# Side-chain swaps in a minibinder against a KfrA DNA-binding domain

The target was the KfrA N-terminal DNA-binding domain-containing protein from Diaphorobacter sp. J5-51.

Target sequence: MTGKLEKHTHVDAGIQATLRARMPIEAPRKEKTRLAASLLFFEHGIYPSAKVVLAYTQQGSLTDINRDLHEFWQELRDKARVRLDAPYLPQELQDGFADALGRMWELSVTNARACFEAERLDAQNEVARAQRSQIEAERMAREMSSRLQLLDAEMHQERERREIAEKLLAGC

Starting minibinder: SIAAEKKFLRDLKKLKPKIEAALKEASDSDDDDDDDREGLRRLLRIIRAAIRVTQRMIKQEEEEERRS

The two are predicted to dock like this:
């Protein structure tokens, strides 16, 4: 299901250089996410999904980044609620903008759910692989234990034969 | 869906010039508050970004359908 290609999200070198120039190395994860999302969305027309943002910031988990992106979209909605008492911005335009941001918000939620589900499936697959490896290792350990028990029995049998022979010689 | 995204893109493309006209009128009329002009610039910036993102998403989804 999930392939190795999802772990190698392509990063544009020009965008990454721009981000590095604007982003302090010591900035908290949340601020790095905000800067990356803003750069990707506003300047490059790239949807800032959690996987893409993590590829650029290389800090945090997808769950952490999804939380930060949720706040990013919330802040955009709040700032975009500028009320203009002006005859040149009719209610239809305000409603259109609110609708546009609402759709971007819904896309953000959908992408977060998809990322979380993909992580769940990857974790389940990793657990399944580990369980199969454990079963095989346990099978091999039981086989080796059986072989050691057989060898130990052979060694005891040989020791008993030697003890019997030694006792017979001493009686003599 | 691709169809829903194409409708959204058309709606955004219709909205953009209305905002541009509103911004031009705010620059030409009355003693406008800088906050009103900044609000319209913010709105326009977001709409432009949304158009680019939606266009790219549609292209990517159409390409994925051709491969399946």
């Amino acid at each position: 299901m999930t392939g190795k290609l999802e772990k190698h999200t392509h990063v544009d070198a020009g965008i990454q250089a721009t981000l590095r120039a604007r982003m302090p190395i010591e900035a908290p994860r949340k601020e790095k996410t905000r800067l990356a999302a803003s750069l990707l969305f506003f300047e490059h027309g790239i949807y800032p999904s959690a996987k893409v943002v993590l590829a650029y910031t290389q800090q945090g988990s997808l769950t952490d980044i999804n939380r930060d992106l949720h706040e990013f979209w919330q802040e955009l909605r709040d700032k975009a609620r500028v009320r203009l008492d002006a005859p040149y911005l009719p209610q239809e335009l305000q409603d259109g903008f609110a609708d546009a941001l609402g759709r971007m918000w819904e896309l953000s939620v959908t992408n977060a759910r998809a990322c979380f589900e993909a992580e769940r499936l990857d974790a389940q697959n990793e657990v399944a692989r580990a369980q199969r490896s454990q079963i095989e290792a346990e099978r091999m350990a039981r086989e080796m234990s059986s072989r050691l028990q057989l060898l130990d029995a052979e060694m005891h049998q040989e020791r008993e034969r030697r003890e019997i022979a030694e006792k017979l010689l001493a009686g003599c | 869906s691709i169809a829903a995204e194409k409708k959204f893109l058309r709606d955004l493309k219709k909205l953009k010039p209305k905002i541009e006209a509103a911004l031009k009128e705010a620059s030409d009329s009355d003693d406008d508050d800088d906050d009103d002009r900044e609000g319209l610039r913010r709105l326009l910036r977001i709409i432009r970004a949304a158009i680019r993102v939606t266009q790219r998403m549609i292209k990517q989804e159409e390409e994925e359908e051709r491969r399946s």

All structures and outcomes described here came from computation, and none from an experiment.

## Round 1

The binder received three swaps: L to Y at position 40, A to F at 49 and A to V at 50. Predicted affinity was lower. Neither the starting design nor this bulkier variant could be placed reliably on the target, so no contacts explained the drop. The starting design remained the baseline, the best design so far.

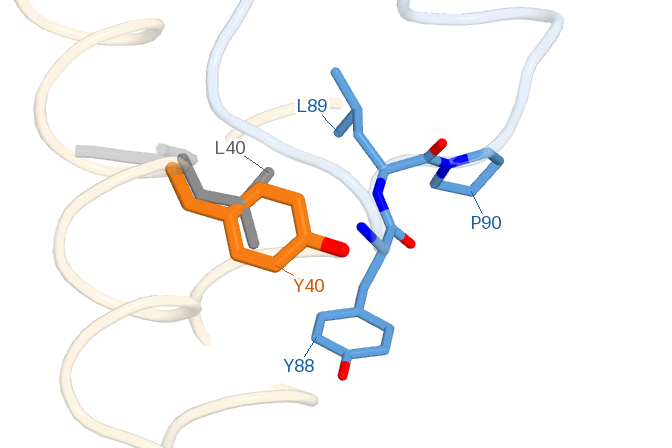
L to Y at binder position 40 near target Y88, L89 and P90, with the old binder laid onto the new pose (old side chain gray, new one orange, target residues blue). These views use one predicted model apiece and draw its polar contacts as dashes; a bond that most other predictions lack is treated as absent in the text.

## Round 2

Swapping G to F at position 39 and V to I at 53 was expected to hurt binding. Both added hydrophobic surface to the binder's second helix, but its placement stayed uncertain, and the pair was dropped.

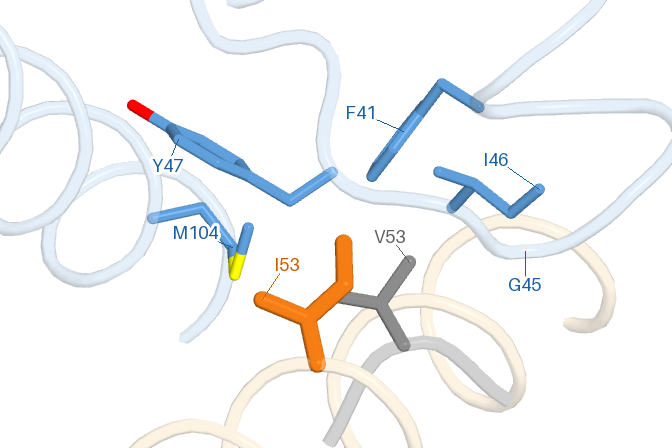
V to I at binder position 53, with target F41, G45, I46, Y47 and M104.

## Round 3

D to E at position 11, R to K at 45 and A to V at 49 were together predicted to diminish binding. These conservative swaps preserved every charge and left the binding mode unresolved. The baseline stood.

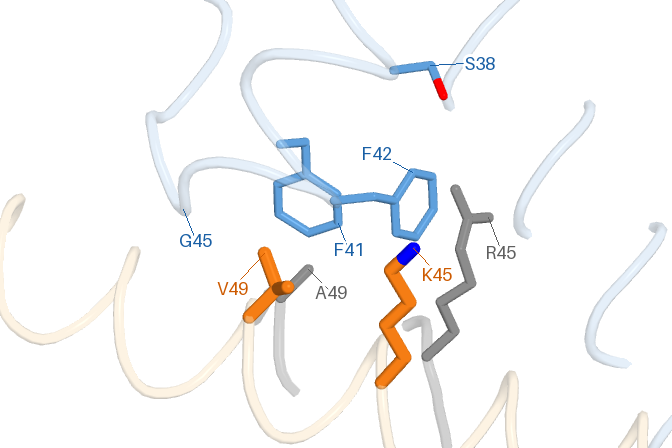
A to V at binder position 49 and R to K at 45, with target S38, F41, F42 and G45.

## Round 4

With E to Y at position 25, G to V at 39 and A to I at 49, predicted affinity was lower. Both helices became more hydrophobic, yet no dependable interface emerged, and none of the swaps was kept.

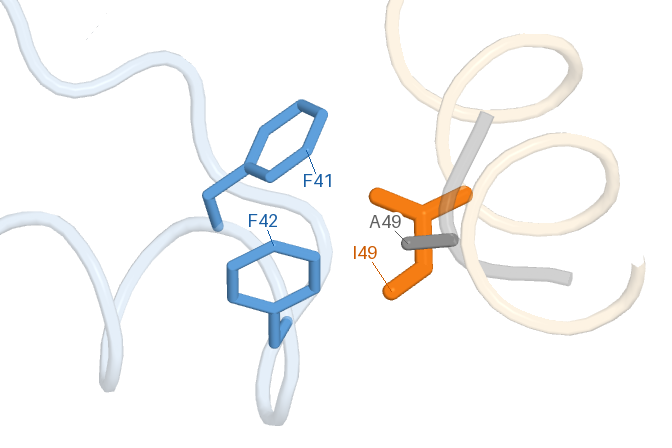
A to I at binder position 49, with target F41 and F42.

## Round 5

K to M at position 18, paired with G to F at 39, was expected to hurt binding. The pair removed a charge and added a ring, but the modelled complex was too uncertain to show what either touched. It was set aside.

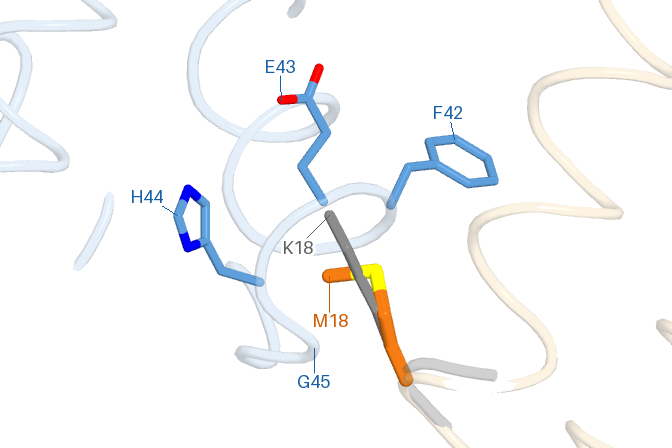
K to M at binder position 18 near target F42, E43, H44 and G45, with the old binder laid onto the new pose.

## Round 6

The swaps D to Q at position 11, A to F at 26 and A to W at 49 were predicted to diminish binding. Aromatic rings in place of two alanines did not settle the binder onto a site, so the baseline was retained.

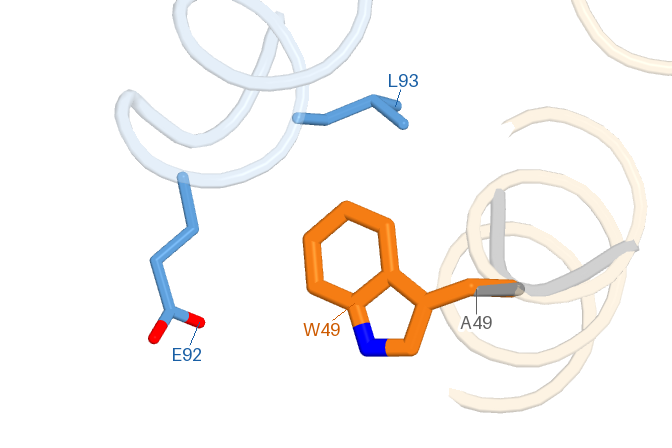
A to W at binder position 49 near target E92 and L93, with the old binder laid onto the new pose.

## Round 7

Predicted affinity was lower after A to L at position 26 and I to W at 46. Each helix gained a larger side chain, but with no trustworthy placement the cause was unclear. Both swaps were discarded.

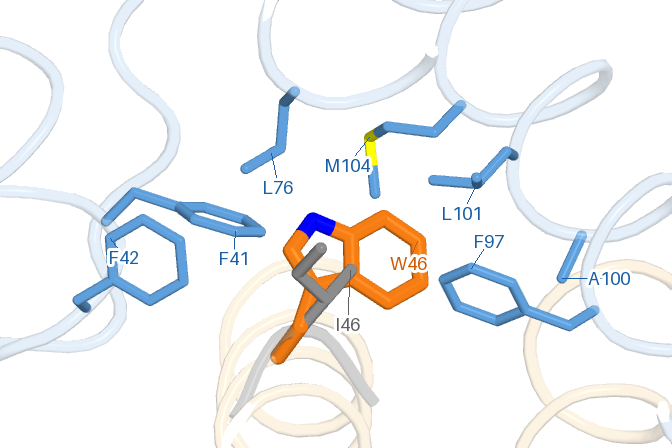
I to W at binder position 46, with target F41, F42, L76, F97 and L101.

## Round 8

L to I at position 12, K to Y at 18 and A to G at 49 were expected to hurt binding. Glycine tends to destabilize helices, though the unresolved complex could not confirm that explanation. The starting design stayed as the baseline.

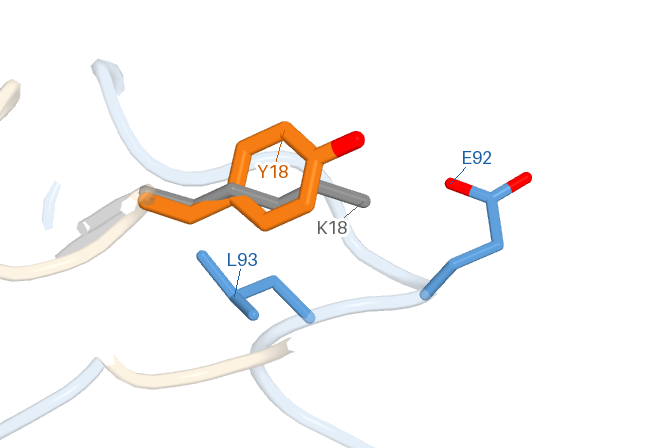
K to Y at binder position 18, with target E92 and L93.

## Round 9

F to W at position 8, R to W at 42 and L to M at 43 were predicted to boost binding greatly, and became part of a new baseline.

The binder now had a well-defined position. On its second helix, W42 lay against target F42, L76, K79, A80 and R83, while M43 reached target L84, L93 and F97. On its first helix, W8 met target R103 and M104.

A tryptophan ring can cover both hydrophobic residues and the carbon stems of lysine and arginine, and flexible methionine adapts to uneven surfaces. Removing R42 may also have avoided repulsion from target K79 and R83. The three swaps arrived together, so they shared the credit.

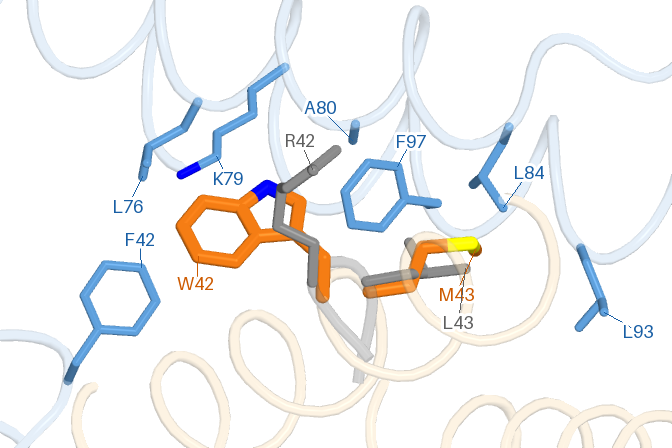
R to W at binder position 42 and L to M at 43, with target F42, L76, K79, A80, L84, L93 and F97.

## Round 10

With G to F at position 39 and R to Q at 56, predicted affinity was higher, and both were carried forward.

Binder G39 had only grazed target R83 and L84, whereas F39 rested against both and against A80. Binder Q56 gave up the arginine's hydrogen bond to the target G45 backbone and its contact with target I46. Elsewhere, binder L15 reached target F97, I19 reached target L93, and W8 shifted from target M104 to A100.

The same phenylalanine had appeared in the losing variants of rounds 2 and 5. It may have been useful only once the binder was anchored, although its accompanying swap also differed each time.

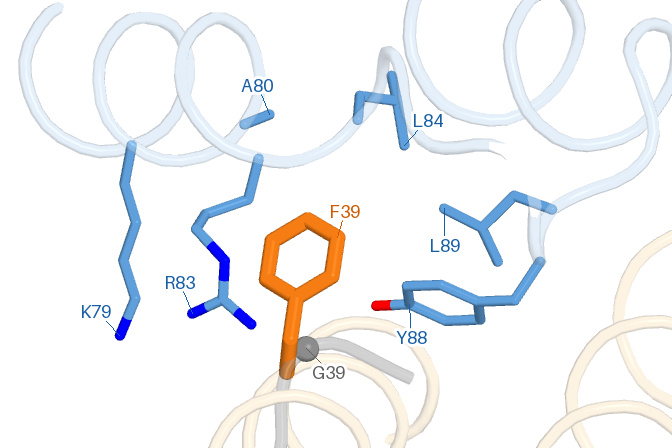
G to F at binder position 39, with target K79, A80, R83, L84, Y88 and L89.

## Round 11

I to L at position 19, I to V at 47 and R to H at 52 left predicted affinity about the same, and the baseline was unchanged.

Binder L19 still touched target L93, and V47 still touched target F97. Binder H52 hydrogen-bonded to the target backbone at G45, where arginine had used E43. A few nonpolar contacts shifted, but each swapped residue did roughly its predecessor's job.

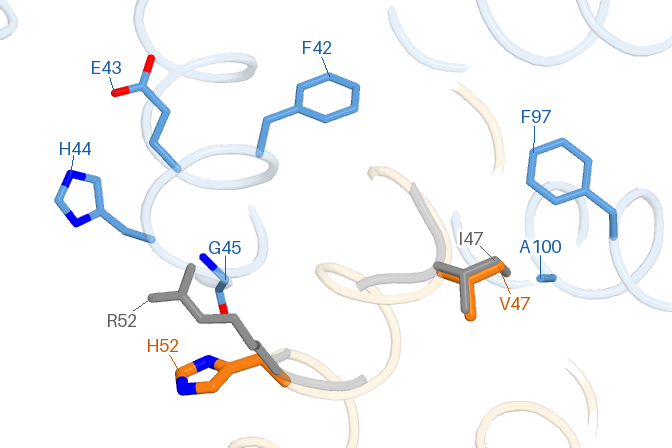
R to H at binder position 52 and I to V at 47, with target E43, H44, G45, F97 and A100.

## Round 12

Swapping D to P at position 36, L to P at 40 and I to L at 47 was predicted to diminish binding, so none was adopted.

Both prolines contacted target Y88, but the salt bridge from binder D36 to target R83 vanished, as did the backbone hydrogen bond from binder D35 to R83. Binder L47 failed to hold target F97, which isoleucine and valine had both touched. Proline lacks the backbone NH that helices rely on, so distortion of the second helix may have added to these losses.

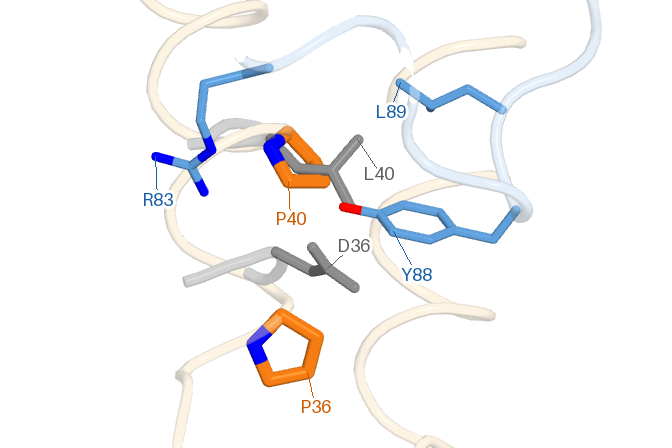
D to P at binder position 36 and L to P at 40, with target R83, Y88 and L89.

## Round 13

Predicted affinity was far lower with I to V at position 19, F to L at 39 and W to D at 42. The variant was rejected.

The binder could no longer be placed with confidence. In the baseline, its W42 had covered target L76, K79, A80 and F97, F39 had covered target A80, R83 and L84, and I19 had met target L93. All three side chains shrank. Putting a small, charged aspartate on a largely nonpolar patch was a plausible main cause, though it was not tested alone.

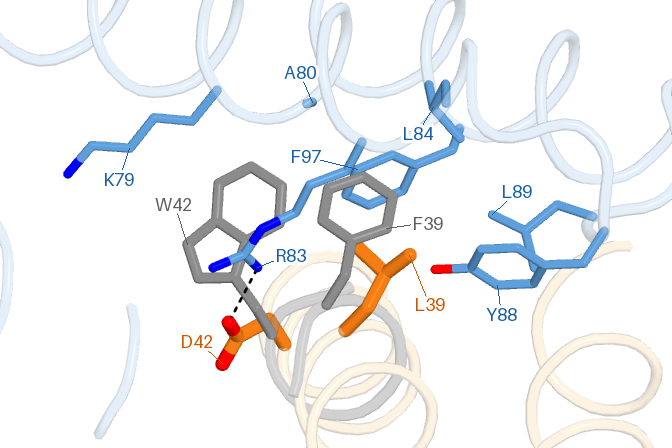
F to L at binder position 39 and W to D at 42, with target K79, A80, R83, L84 and F97.

## Round 14

K to M at position 18, I to T at 46 and A to I at 50 were expected to help binding, and this variant became the baseline.

Binder M18 traded a salt bridge with target E92 for packing against P90, E92 and L93. Binder A50 had only brushed target F41 and M104, while the longer I50 engaged both, plus A100. Binder T46 kept target F97 but let go of target F42 and L101.

Better hydrophobic filling at 18 and 50 may have outweighed the losses, perhaps with the smaller T46 making room one helical turn from I50. Methionine at 18 had brought no gain in round 5, again suggesting that context mattered.

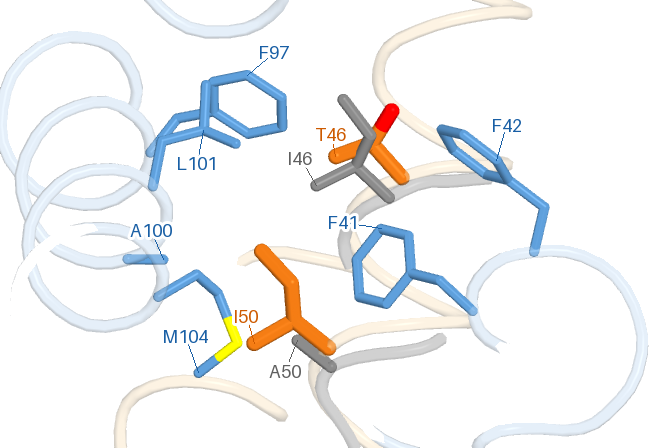
I to T at binder position 46 and A to I at 50, with target F41, F42, F97, A100, L101 and M104.

## Round 15

The combination of I to W at position 19, F to Y at 39 and R to I at 52 was expected to hurt binding, and was not kept.

Binder Y39 gained hydrogen bonds to the target backbone at K79, A80 and V82, and W19 added target G96. However, binder I52 could not replace arginine's hydrogen bonds to the backbone of target E43 and H44. Binder M18 also lost target P90 and E92, while binder A22, E25 and A26 met target Y88. The bulky tryptophan may have shifted the first helix, so new contacts did not necessarily mean a better fit.

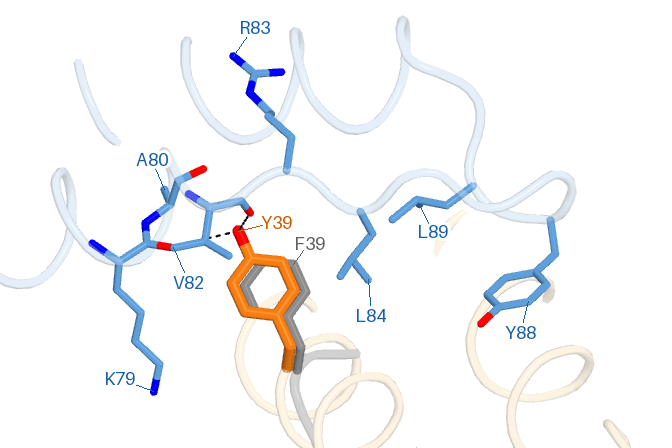
F to Y at binder position 39, with target K79, A80, V82, R83 and L84.

## Round 16

D to E at position 36, R to K at 45 and V to I at 53 made little difference to predicted affinity, and the baseline held.

Binder E36 lost the salt bridge to target R83 and a hydrogen bond to target Y88, but binder D35 took over the bridge, possibly compensating. Binder K45 still lay against target F42, and I53 kept valine's contacts with target F41, G45, I46 and Y47.

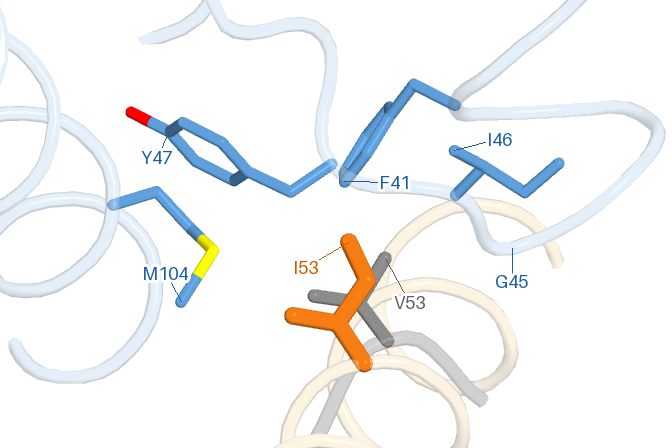
V to I at binder position 53, with target F41, G45, I46 and Y47.

## Round 17

Swapping D to E at position 28, R to K at 45 and Q to D at 60 was expected neither to help nor to hurt, and nothing was carried forward.

Binder position 28 had no lasting target contact either way, and K45 again preserved the contact with target F42. Binder Q60 had skimmed target L5, whereas D60 touched target K7 and made a backbone hydrogen bond with it. Binder R67 also approached K7, and repulsion between these positive charges may have offset any gain.

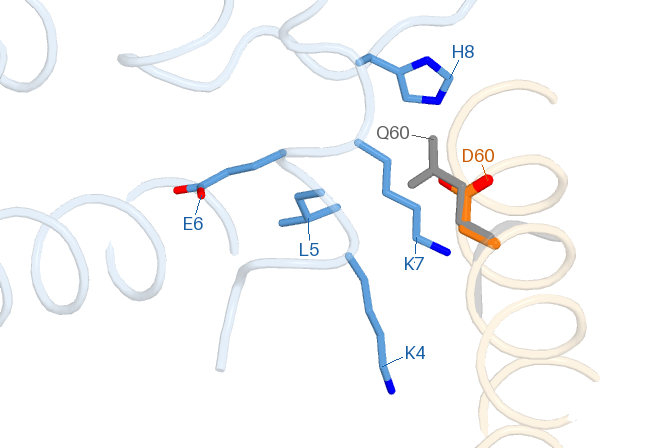
Q to D at binder position 60, with target K4, L5, E6, K7 and H8.

## Round 18

With L to K at position 15 and T to N at 46, predicted affinity was essentially level, so the baseline remained.

Binder K15 kept target L93, left G96 and formed a salt bridge with target E92, since lysine offers both a nonpolar stem and a charged tip. Binder N46 touched target F42 as well as F97, but binder I19 and I47 both lost F97. The gains and losses appeared to balance.

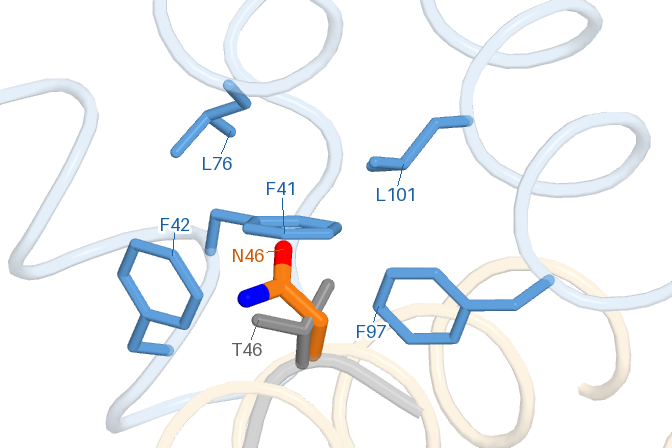
T to N at binder position 46, with target F41, F42, L76, F97 and L101.

## Round 19

M to A at position 18, D to Y at 35 and M to F at 43 were predicted to diminish binding, and were dropped.

The short binder A18 reached only target L93, losing P90 and E92. Binder F43 exchanged target L93 for L89, and binder I19 lost target L93 and F97. Although binder Y35 hydrogen-bonded to target R83, the salt bridge from binder D36 disappeared. Thinner coverage around L93 and the missing charge pair could both have contributed.

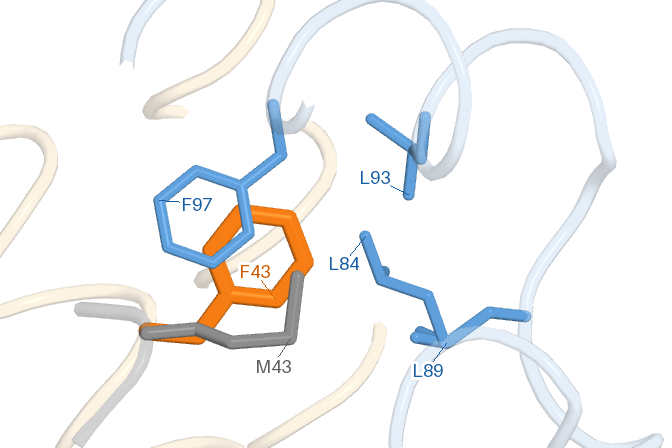
M to F at binder position 43, with target L84, L89, L93 and F97.

## What the predictions favored

The best design came from round 14 and also carried the swaps of rounds 9 and 10. Its predicted affinity was far higher than the starting design's, and its interface was modelled with confidence.

Final minibinder: SIAAEKKWLRDLKKLKPMIEAALKEASDSDDDDDDDREFLRWMLRTIRAIIRVTQQMIKQEEEEERRS

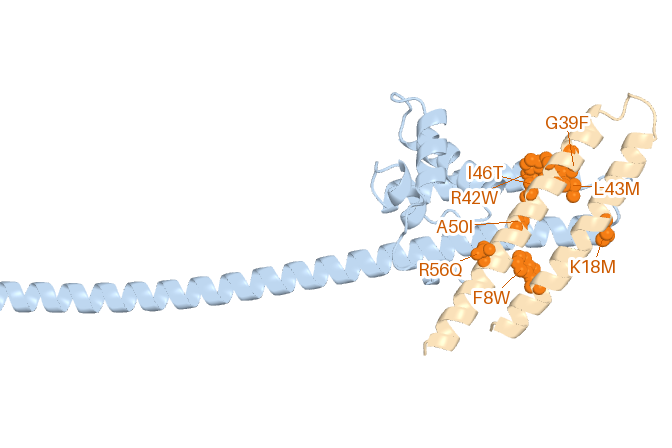
The whole final complex, with the target pale blue, the binder pale orange and side chains that differ from the start as orange spheres.

The predictions favored a mostly hydrophobic face on the binder's second helix. It had aromatic rings at 39 and 42, spanning target L76, K79, A80, R83 and L84, and flexible methionine at 43 against target L84, L93 and F97. Isoleucine at 50 filled the space by target F41, A100 and M104, while valine or isoleucine suited 53. Position 46 tolerated small polar residues.

On the binder's first helix, the favored residues were tryptophan at 8, against target A100 and R103 and hydrogen-bonded to D99, and medium-sized hydrophobic side chains at 18 and 19 around target L93. The edges called for polar groups: an acid at binder position 35 or 36 for target R83, and a hydrogen-bond donor at 52 for the target backbone from E43 to G45.

Since swaps always came in groups, the warnings were also inferences. The predictions argued against prolines at binder positions 36 and 40, a small acid at 42, alanine at 18, a bulky ring at 19 and a purely nonpolar side chain at 52.